A surface that mixes charged side chains with hydrophobic ones poses a double problem: a binder has to cover the nonpolar patches without stranding the neighbouring charges away from water. The surface here belonged to a VRR-NUC domain-containing protein from Bacillota, and the binder was a nanobody.

Target sequence: MGWQSTTKSDPERQVEKYLTDKISNLGGLPWKFTSPGTAGVPDRIIIMNGLICFVELKRPRGGRISDMQQWRIEQLRKQGMKAYVIKNKEEVDYLVEHMMKGNLPE

Starting nanobody: AVQLQASGGGFVQPGGSLRLSCAASGFHLSIHTMGWFRQAPGKEREFVSAISESGGSTYYADSVKGRFTISRDNSKNTVYLQMNSLRAEDTATYYCAATDGLISLRRFSKNYDYWGQGTQVTVSS

A model of the two together, with the target as the first chain:
């Protein structure tokens, strides 16, 4: 059995891996975020350089957040937190560049 | 169905004004960056303006800075482009677009997920 068991075909997971690798390599924490019993929370908490934000990952084309995911992002923002939808590697780079400068994108 | 509808185009003399509207149906714009693009015959589609989901940040192409103003009214699920001091070179079909993604280069049309039909703006001298 010579198959790769995962992954080359899942663009969302490719974006997620790029994010988590890049944050980890820079000494940050790209922790998976779960809340049993609370649907639609963002996939990741990103902690780096004294900053924290929430990230929902979607595939580059055709990726759309659900209504519940949108509601959770709105809830987090009402509490003063930064929450983002990230769909590609360029958006990962943009987030990381801000965090390296001690800022979060608006 | 998710839909963006651009409207408000027309004929105007140089120096005149128009206000474009872009209304969304089938989804709410509250977490979306909205952009305006335009395309003249024989030219590539070019960036005009964008506005963040909250309305706190606005972006403009150099060619329209000081003349165009983007705004949004989330209660009406609509974004606007106020175009003042219009010039012949502003003649184009204007398109609105939306994305919920965090885009680093808002001027690039490839970064927008939803597109409206165009509305024609013609500035005649």
């Amino acid at each position: 059995m010579g198959w790769q068991s995962t992954t080359k075909s899942d663009p969302e997971r490719q974006v997620e891996k790029y994010l988590t690798d890049k944050i980890s390599n820079l000494g940050g924490l790209p922790w998976k975020f779960t809340s049993p019993g609370t649907a639609g929370v963002p996939d990741r908490i990103i902690i780096m350089n004294g900053l924290i934000c929430f990230v929902e990952l979607k595939r580059p084309r055709g990726g759309r957040i659900s209504d519940m995911q949108q509601w959770r992002i709105e809830q987090l923002r009402k509490q003063g937190m930064k929450a983002y939808v990230i769909k590609n590697k360029e958006e990962v780079d943009y987030l990381v560049e801000h965090m390296m400068k001690g800022n979060l994108p608006e | 169905a998710v839909q963006l509808q651009a409207s408000g185009g027309g004929f105007v003399q140089p120096g005149g004004s128009l206000r474009l509207s872009c209304a969304a149906s089938g989804f709410h714009l509250s977490i979306h960056t909205m952009g305006w693009f335009r395309q003249a015959p024989g030219k590539e589609r070019e960036f005009v303006s964008a506005i963040s989901e909250s309305g706190g940040s606005t972006y403009y192409a150099d060619s329209v800075k000081g003349r165009f103003t983007i705004s949004r009214d989330n209660s009406k699920n609509t974004v606007y482009l106020q175009m003042n001091s219009l010039r012949a070179e502003d003649t184009a079909t204007y398109y609105c677009a939306a994305t919920d993604g965090l885009i680093s280069l808002r001027r690039f049309s490839k970064n927008y997920d939803y597109w409206g039909q165009g509305t024609q703006v013609t500035v005649s001298s």

All structures, and the effect of every swap, were computed rather than measured. Numbering runs sequentially along each chain, with no antibody scheme. Each step was made on the parent sequence, meaning the best design up to that point.

The first step was S54H in CDR2. The starting nanobody had no reliable placement on the target, so Ser54 had no assignable partners. The prediction was a regression from the parent sequence. The histidine variant was also unplaced, leaving no structural explanation.

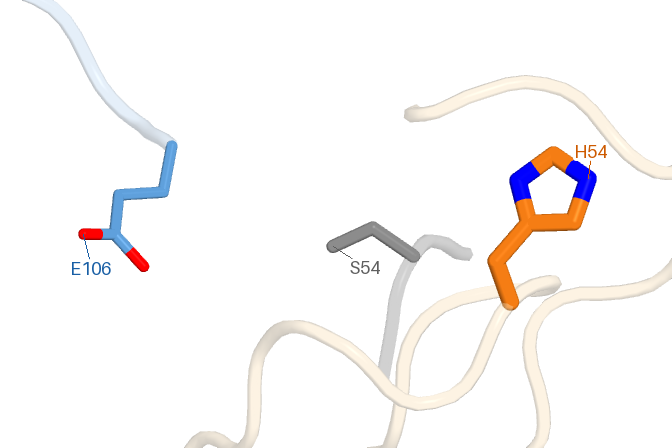
S54H with target Glu106, showing the old side chain in gray, the new one in orange and the target in blue. Dashes in these pictures mark polar contacts in a single prediction; a bond that most other predictions lack is treated as absent in the text.

Next came S30D in CDR1 with R106G in CDR3, again at positions without known contacts. Adding the pair was expected to weaken binding. Both swaps made the nanobody more negative, but with no settled complex I could blame neither.

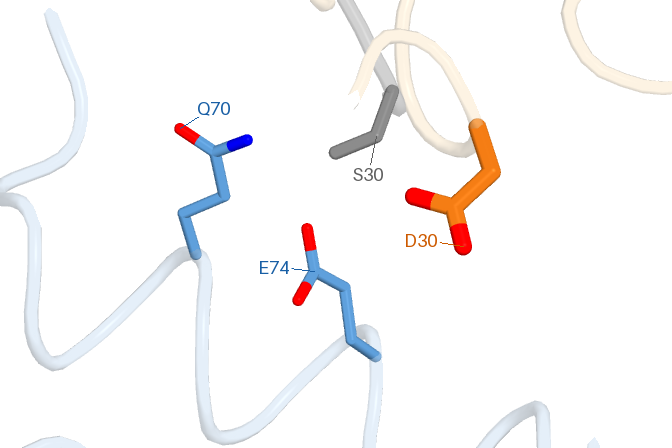
S30D with target Gln70 and Glu74.

D100G removed a CDR3 carboxylate whose partners were likewise unknown. Predicted binding was impaired. Glycine may have loosened the loop, though the docking remained too uncertain to tell.

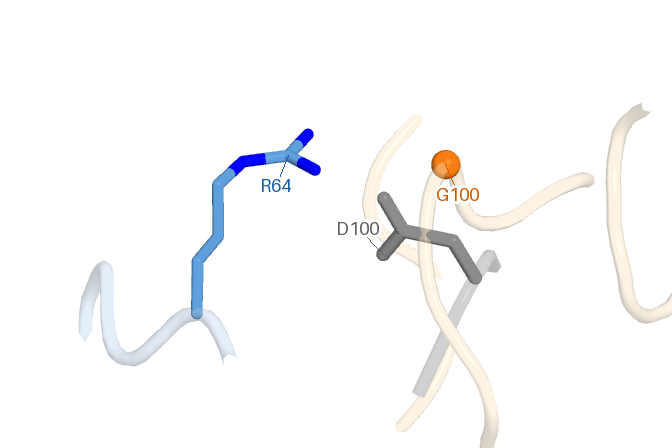
D100G with target Arg64, the old binder laid onto the new pose.

G101R and S104R replaced two small CDR3 residues, neither with a defined contact. For this variant, predicted binding strength grew greatly, and it became the parent sequence. In the now credible complex, binder Arg101 formed a salt bridge with target Glu91 and lay against Lys87 despite their like charges. Binder Arg104 rested on target Tyr94 and paired with Glu97. Arginine probably suited both sites by combining a long packing surface with a positive tip, although this step could not divide the credit.

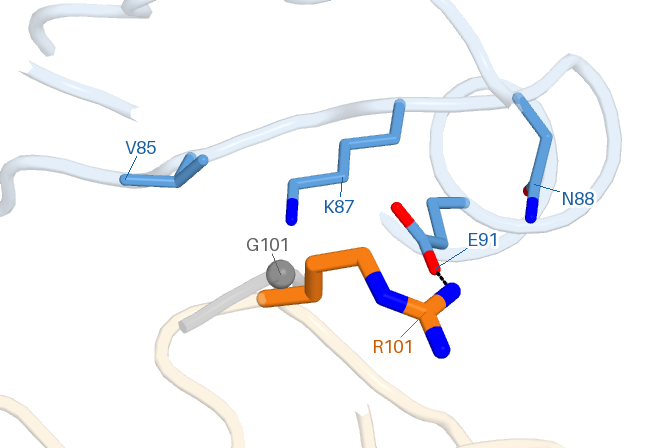
G101R with target Val85, Lys87, Asn88 and Glu91.

H28T was then combined with D100G. Binder His28 had made a backbone hydrogen bond to target Gln70, and Asp100 had leaned on target Val85. The computed result was a large regression, and no dependable binding mode remained. Glycine might have made CDR3 too flexible, but the threonine could also have contributed.

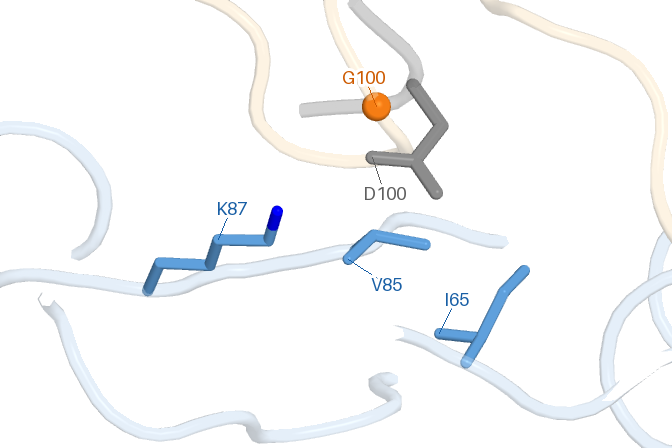
D100G with target Ile65, Val85 and Lys87, the variant laid onto the earlier design's pose.

R101T changed the arginine lying against target Lys87 and Glu91. This swap was predicted to make binding much weaker. The nanobody lost its defined position, plausibly because a short, neutral threonine could not replace the salt bridge.

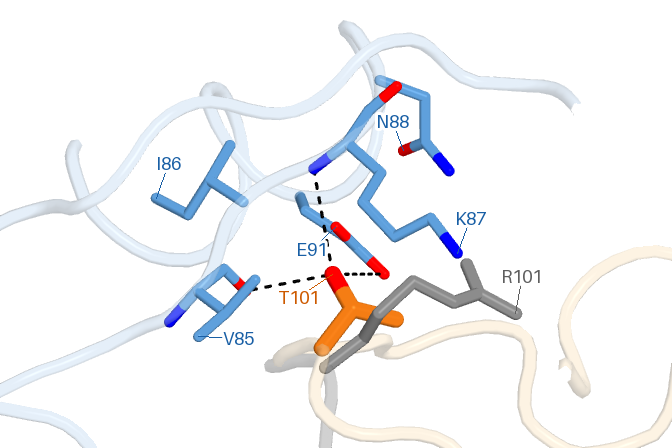
R101T with target Val85, Ile86, Lys87, Asn88 and Glu91.

I31F came together with R104K. Binder Ile31 had nestled against target Gln70, Ile73 and Arg77, while Arg104 had engaged target Tyr94 and Glu97. Modelled binding was severely impaired, with no trustworthy complex to inspect. The ring may have crowded the target helix, or lysine may have been a poor substitute for arginine.

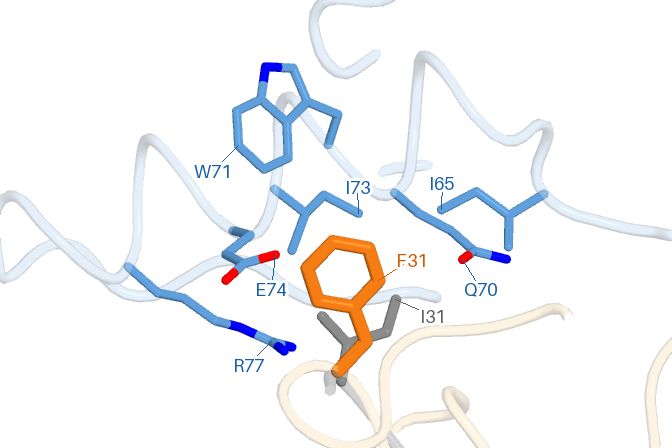
I31F with target Gln70, Ile73, Glu74 and Arg77.

H32Y altered a CDR1 residue that only grazed target Gln70. Predicted binding strength grew, and the swap was carried forward. Tyr32 also just brushed Gln70, while binder Ile31 lost its packing against target Arg77, so the contacts did not explain the gain.

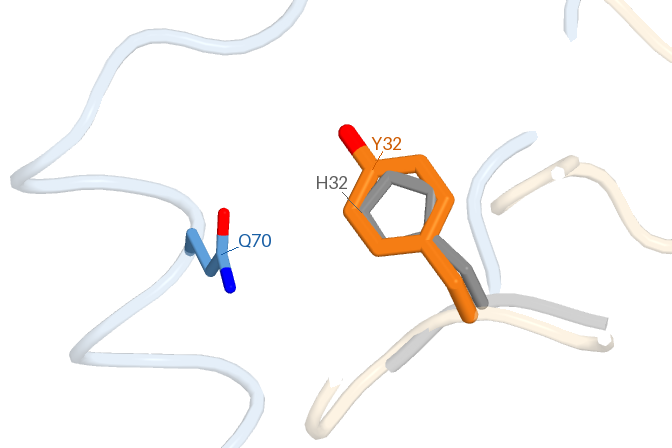
H32Y with target Gln70.

E53S, in CDR2, replaced a glutamate in marginal contact with target Arg77. The prediction was an improvement, and Ser53 joined the parent sequence. Its contact with Arg77 was equally faint. Shedding a negative charge may have helped against a site rich in acidic residues, but no new interaction accounted for the result.

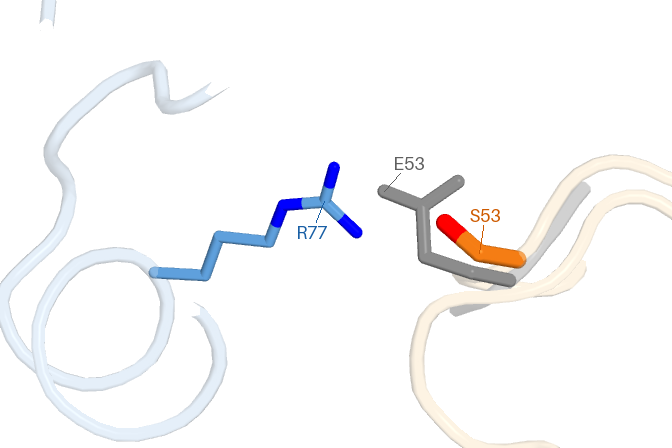
E53S with target Arg77.

R104N exchanged the arginine spanning target Tyr94 and Glu97 for a small amide. The swap was expected to make binding far weaker. The complex was no longer well defined, which suggested that polarity without length or charge was insufficient here.

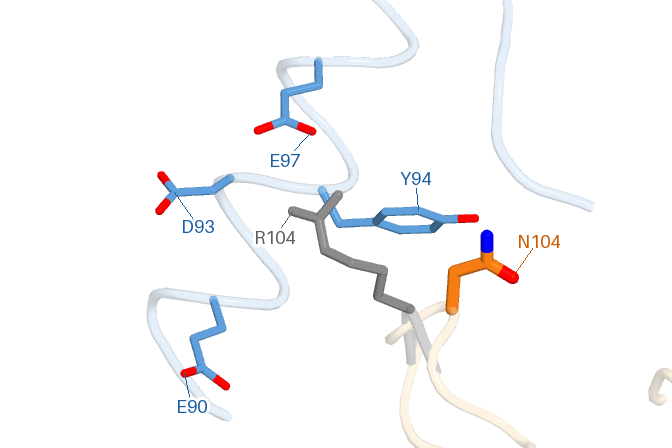
R104N with target Glu90, Asp93, Tyr94 and Glu97.

R101K kept a positive charge where arginine had met target Glu91 and Lys87. Predicted binding was badly impaired, and the docking became unreliable. Charge alone was apparently not enough, perhaps because lysine lacks the reach and the flat, multiple hydrogen-bond donors of a guanidinium group.

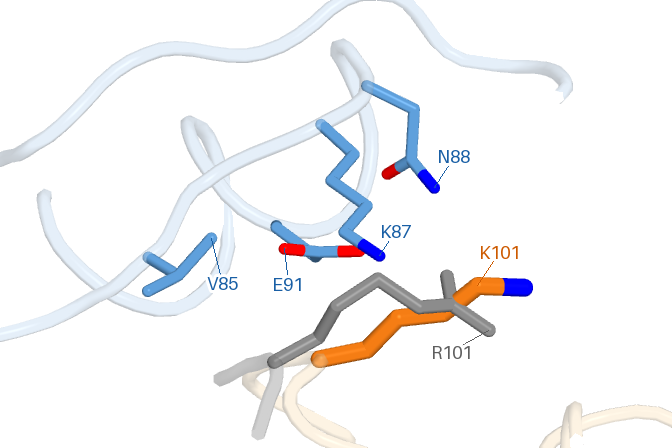
R101K with target Val85, Lys87, Asn88 and Glu91.

R104L put a hydrophobic residue where arginine had covered target Tyr94 and bridged to Glu97. Computed binding strength shrank sharply, and no clear arrangement survived. Leucine could in principle pack against a tyrosine, so the missing ion pair or the shorter reach was the likelier cause.

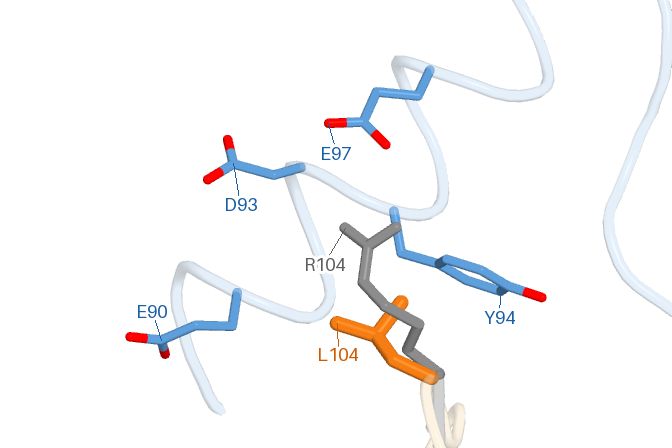
R104L with target Glu90, Asp93, Tyr94 and Glu97.

R101N substituted an amide for the binder's salt-bridge partner of target Glu91. This was a large predicted regression, without a convincing complex. Like threonine, asparagine could donate hydrogen bonds but was uncharged and probably too short.

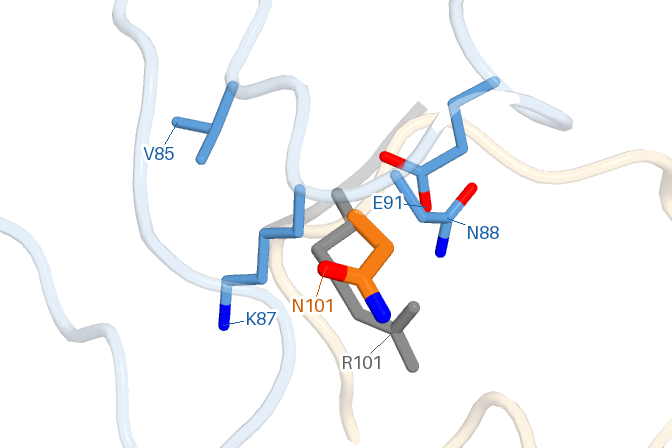
R101N with target Val85, Lys87, Asn88 and Glu91.

R104P placed proline at the position contacting target Tyr94 and Glu97. Adding it was expected to weaken binding greatly. The nanobody could not be placed with confidence. Proline may have distorted the loop, but losing the arginine was explanation enough.

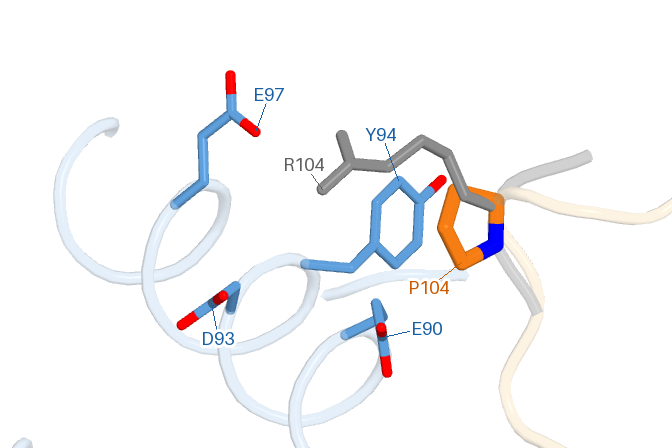
R104P with target Glu90, Asp93, Tyr94 and Glu97.

R104I replaced the same partner of target Tyr94 and Glu97 with a beta-branched side chain. Modelled binding was heavily impaired and the orientation uncertain. As with leucine, a short hydrocarbon seemed unable to do both of arginine's jobs.

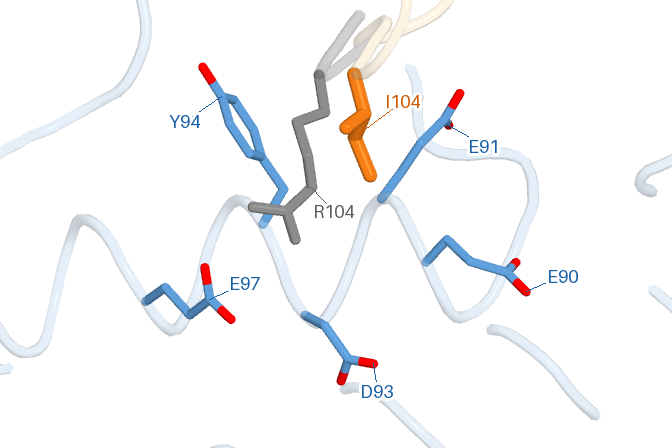
R104I with target Glu90, Glu91, Asp93, Tyr94 and Glu97.

L102N changed a CDR3 leucine seated among target Tyr84, Ile86, Tyr94, Leu95 and Pro105, its backbone hydrogen-bonded to that of Val85. Predicted binding strength fell steeply, and the defined interface disappeared. Asparagine is close to leucine in size, so the likely cost was burying a polar amide in a nonpolar pocket.

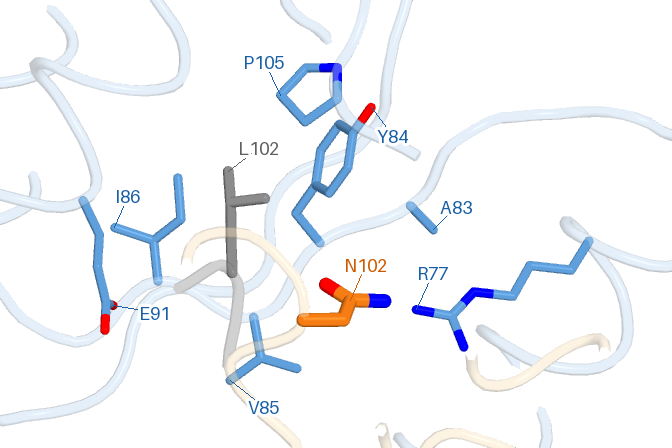
L102N with target Tyr84, Val85, Ile86 and Pro105.

F27L and R106K changed two peripheral residues, which had skimmed target Arg64 and Tyr94, respectively. The prediction was essentially no change, and the parent sequence was retained. Leu27 now brushed target Gln70, and Lys106 still skimmed Tyr94. Binder His28 gained a hydrogen bond to target Glu74, and binder Ser57 a backbone hydrogen bond to target Glu106, apparently without net benefit.

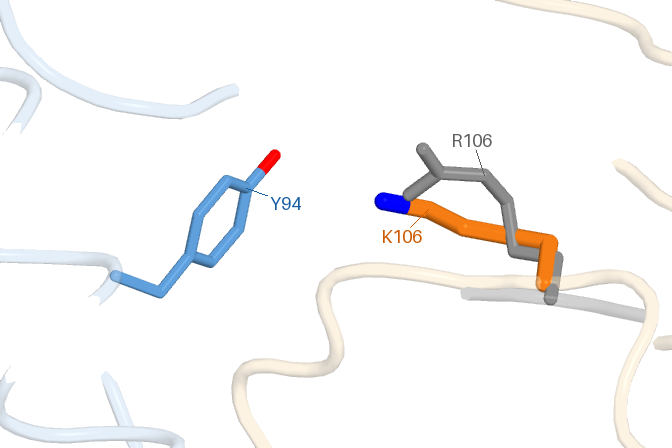
R106K with target Tyr94.

D100L made the residue resting on target Val85 hydrophobic. The swap was predicted to make binding much weaker. Yet Leu100 packed against target Ile65, Gln70 and Val85, and binder Tyr32 gained a hydrogen bond to Gln70. Binder His28 gained packing against target Glu74 but lost its backbone bond to Gln70. These contacts hardly explained so large a loss; aspartate may have helped to shape CDR3, which would also fit the glycine variants.

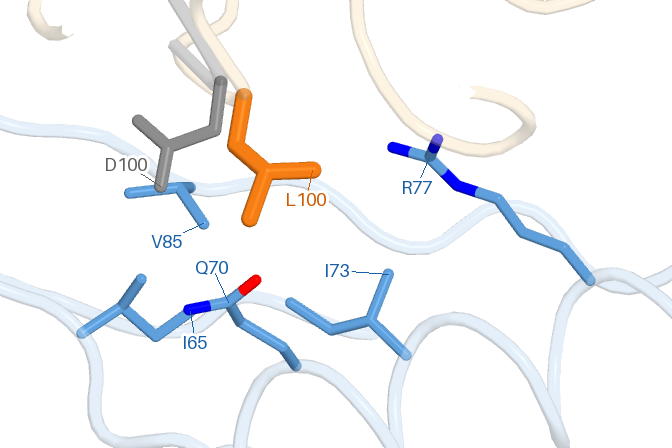
D100L with target Ile65, Gln70, Ile73, Arg77 and Val85.

R101L and L102I together changed the arginine paired with target Glu91 and the leucine filling the hydrophobic pocket. Predicted binding was greatly impaired, with no reliable geometry left. The other swaps at position 101 suggested that losing arginine would have sufficed, so the effect of isoleucine remained open.

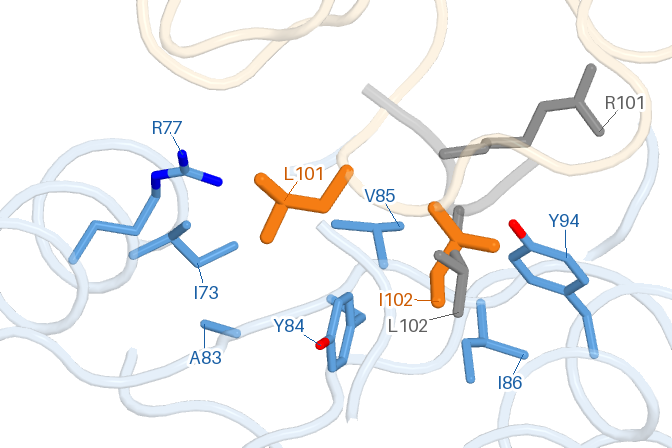
L102I and R101L with target Tyr84, Val85, Ile86 and Tyr94.

The best design overall carried H32Y, E53S, G101R and S104R. It was predicted to bind far better than the start, with a moderately confident interface.

Final nanobody: AVQLQASGGGFVQPGGSLRLSCAASGFHLSIYTMGWFRQAPGKEREFVSAISSSGGSTYYADSVKGRFTISRDNSKNTVYLQMNSLRAEDTATYYCAATDRLIRLRRFSKNYDYWGQGTQVTVSS

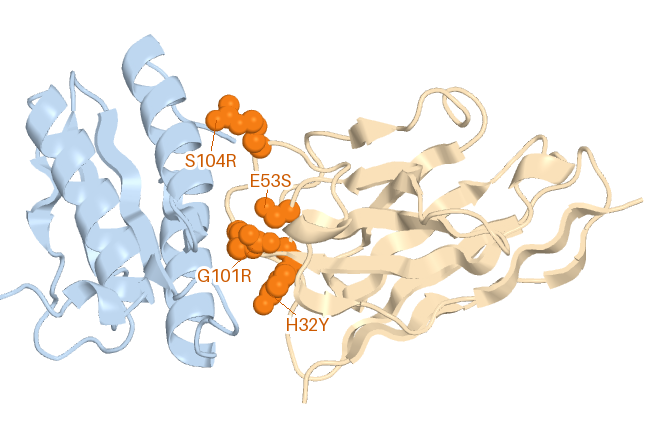
The whole final complex, with the target pale blue, the binder pale orange and the side chains that differ from the start as orange spheres.

Against this target, the predictions favored a CDR3 with a hydrophobic anchor between two arginines. Binder Leu102 filled the pocket around target Tyr84, Ile86 and Tyr94, while Arg101 reached target Glu91, and Arg104 lay on target Tyr94 and paired with Glu97. In CDR1, His28, Ser30 and Ile31 met the target helix running from Gln70 to Arg77, with Ile31 again packed against Arg77 in the final model. Binder Ser57, Asp113 and Tyr114 added polar links to target Glu106, Lys87 and Arg64, respectively, though none was varied.

The predictions also preferred tyrosine at binder position 32, serine at 53 and aspartate at 100, for reasons the contacts left unclear, and they tolerated a conservative pair of swaps at 27 and 106. They argued against a polar residue at 102, glycine or leucine at 100, and every replacement tried for the two arginines, including lysine at 101.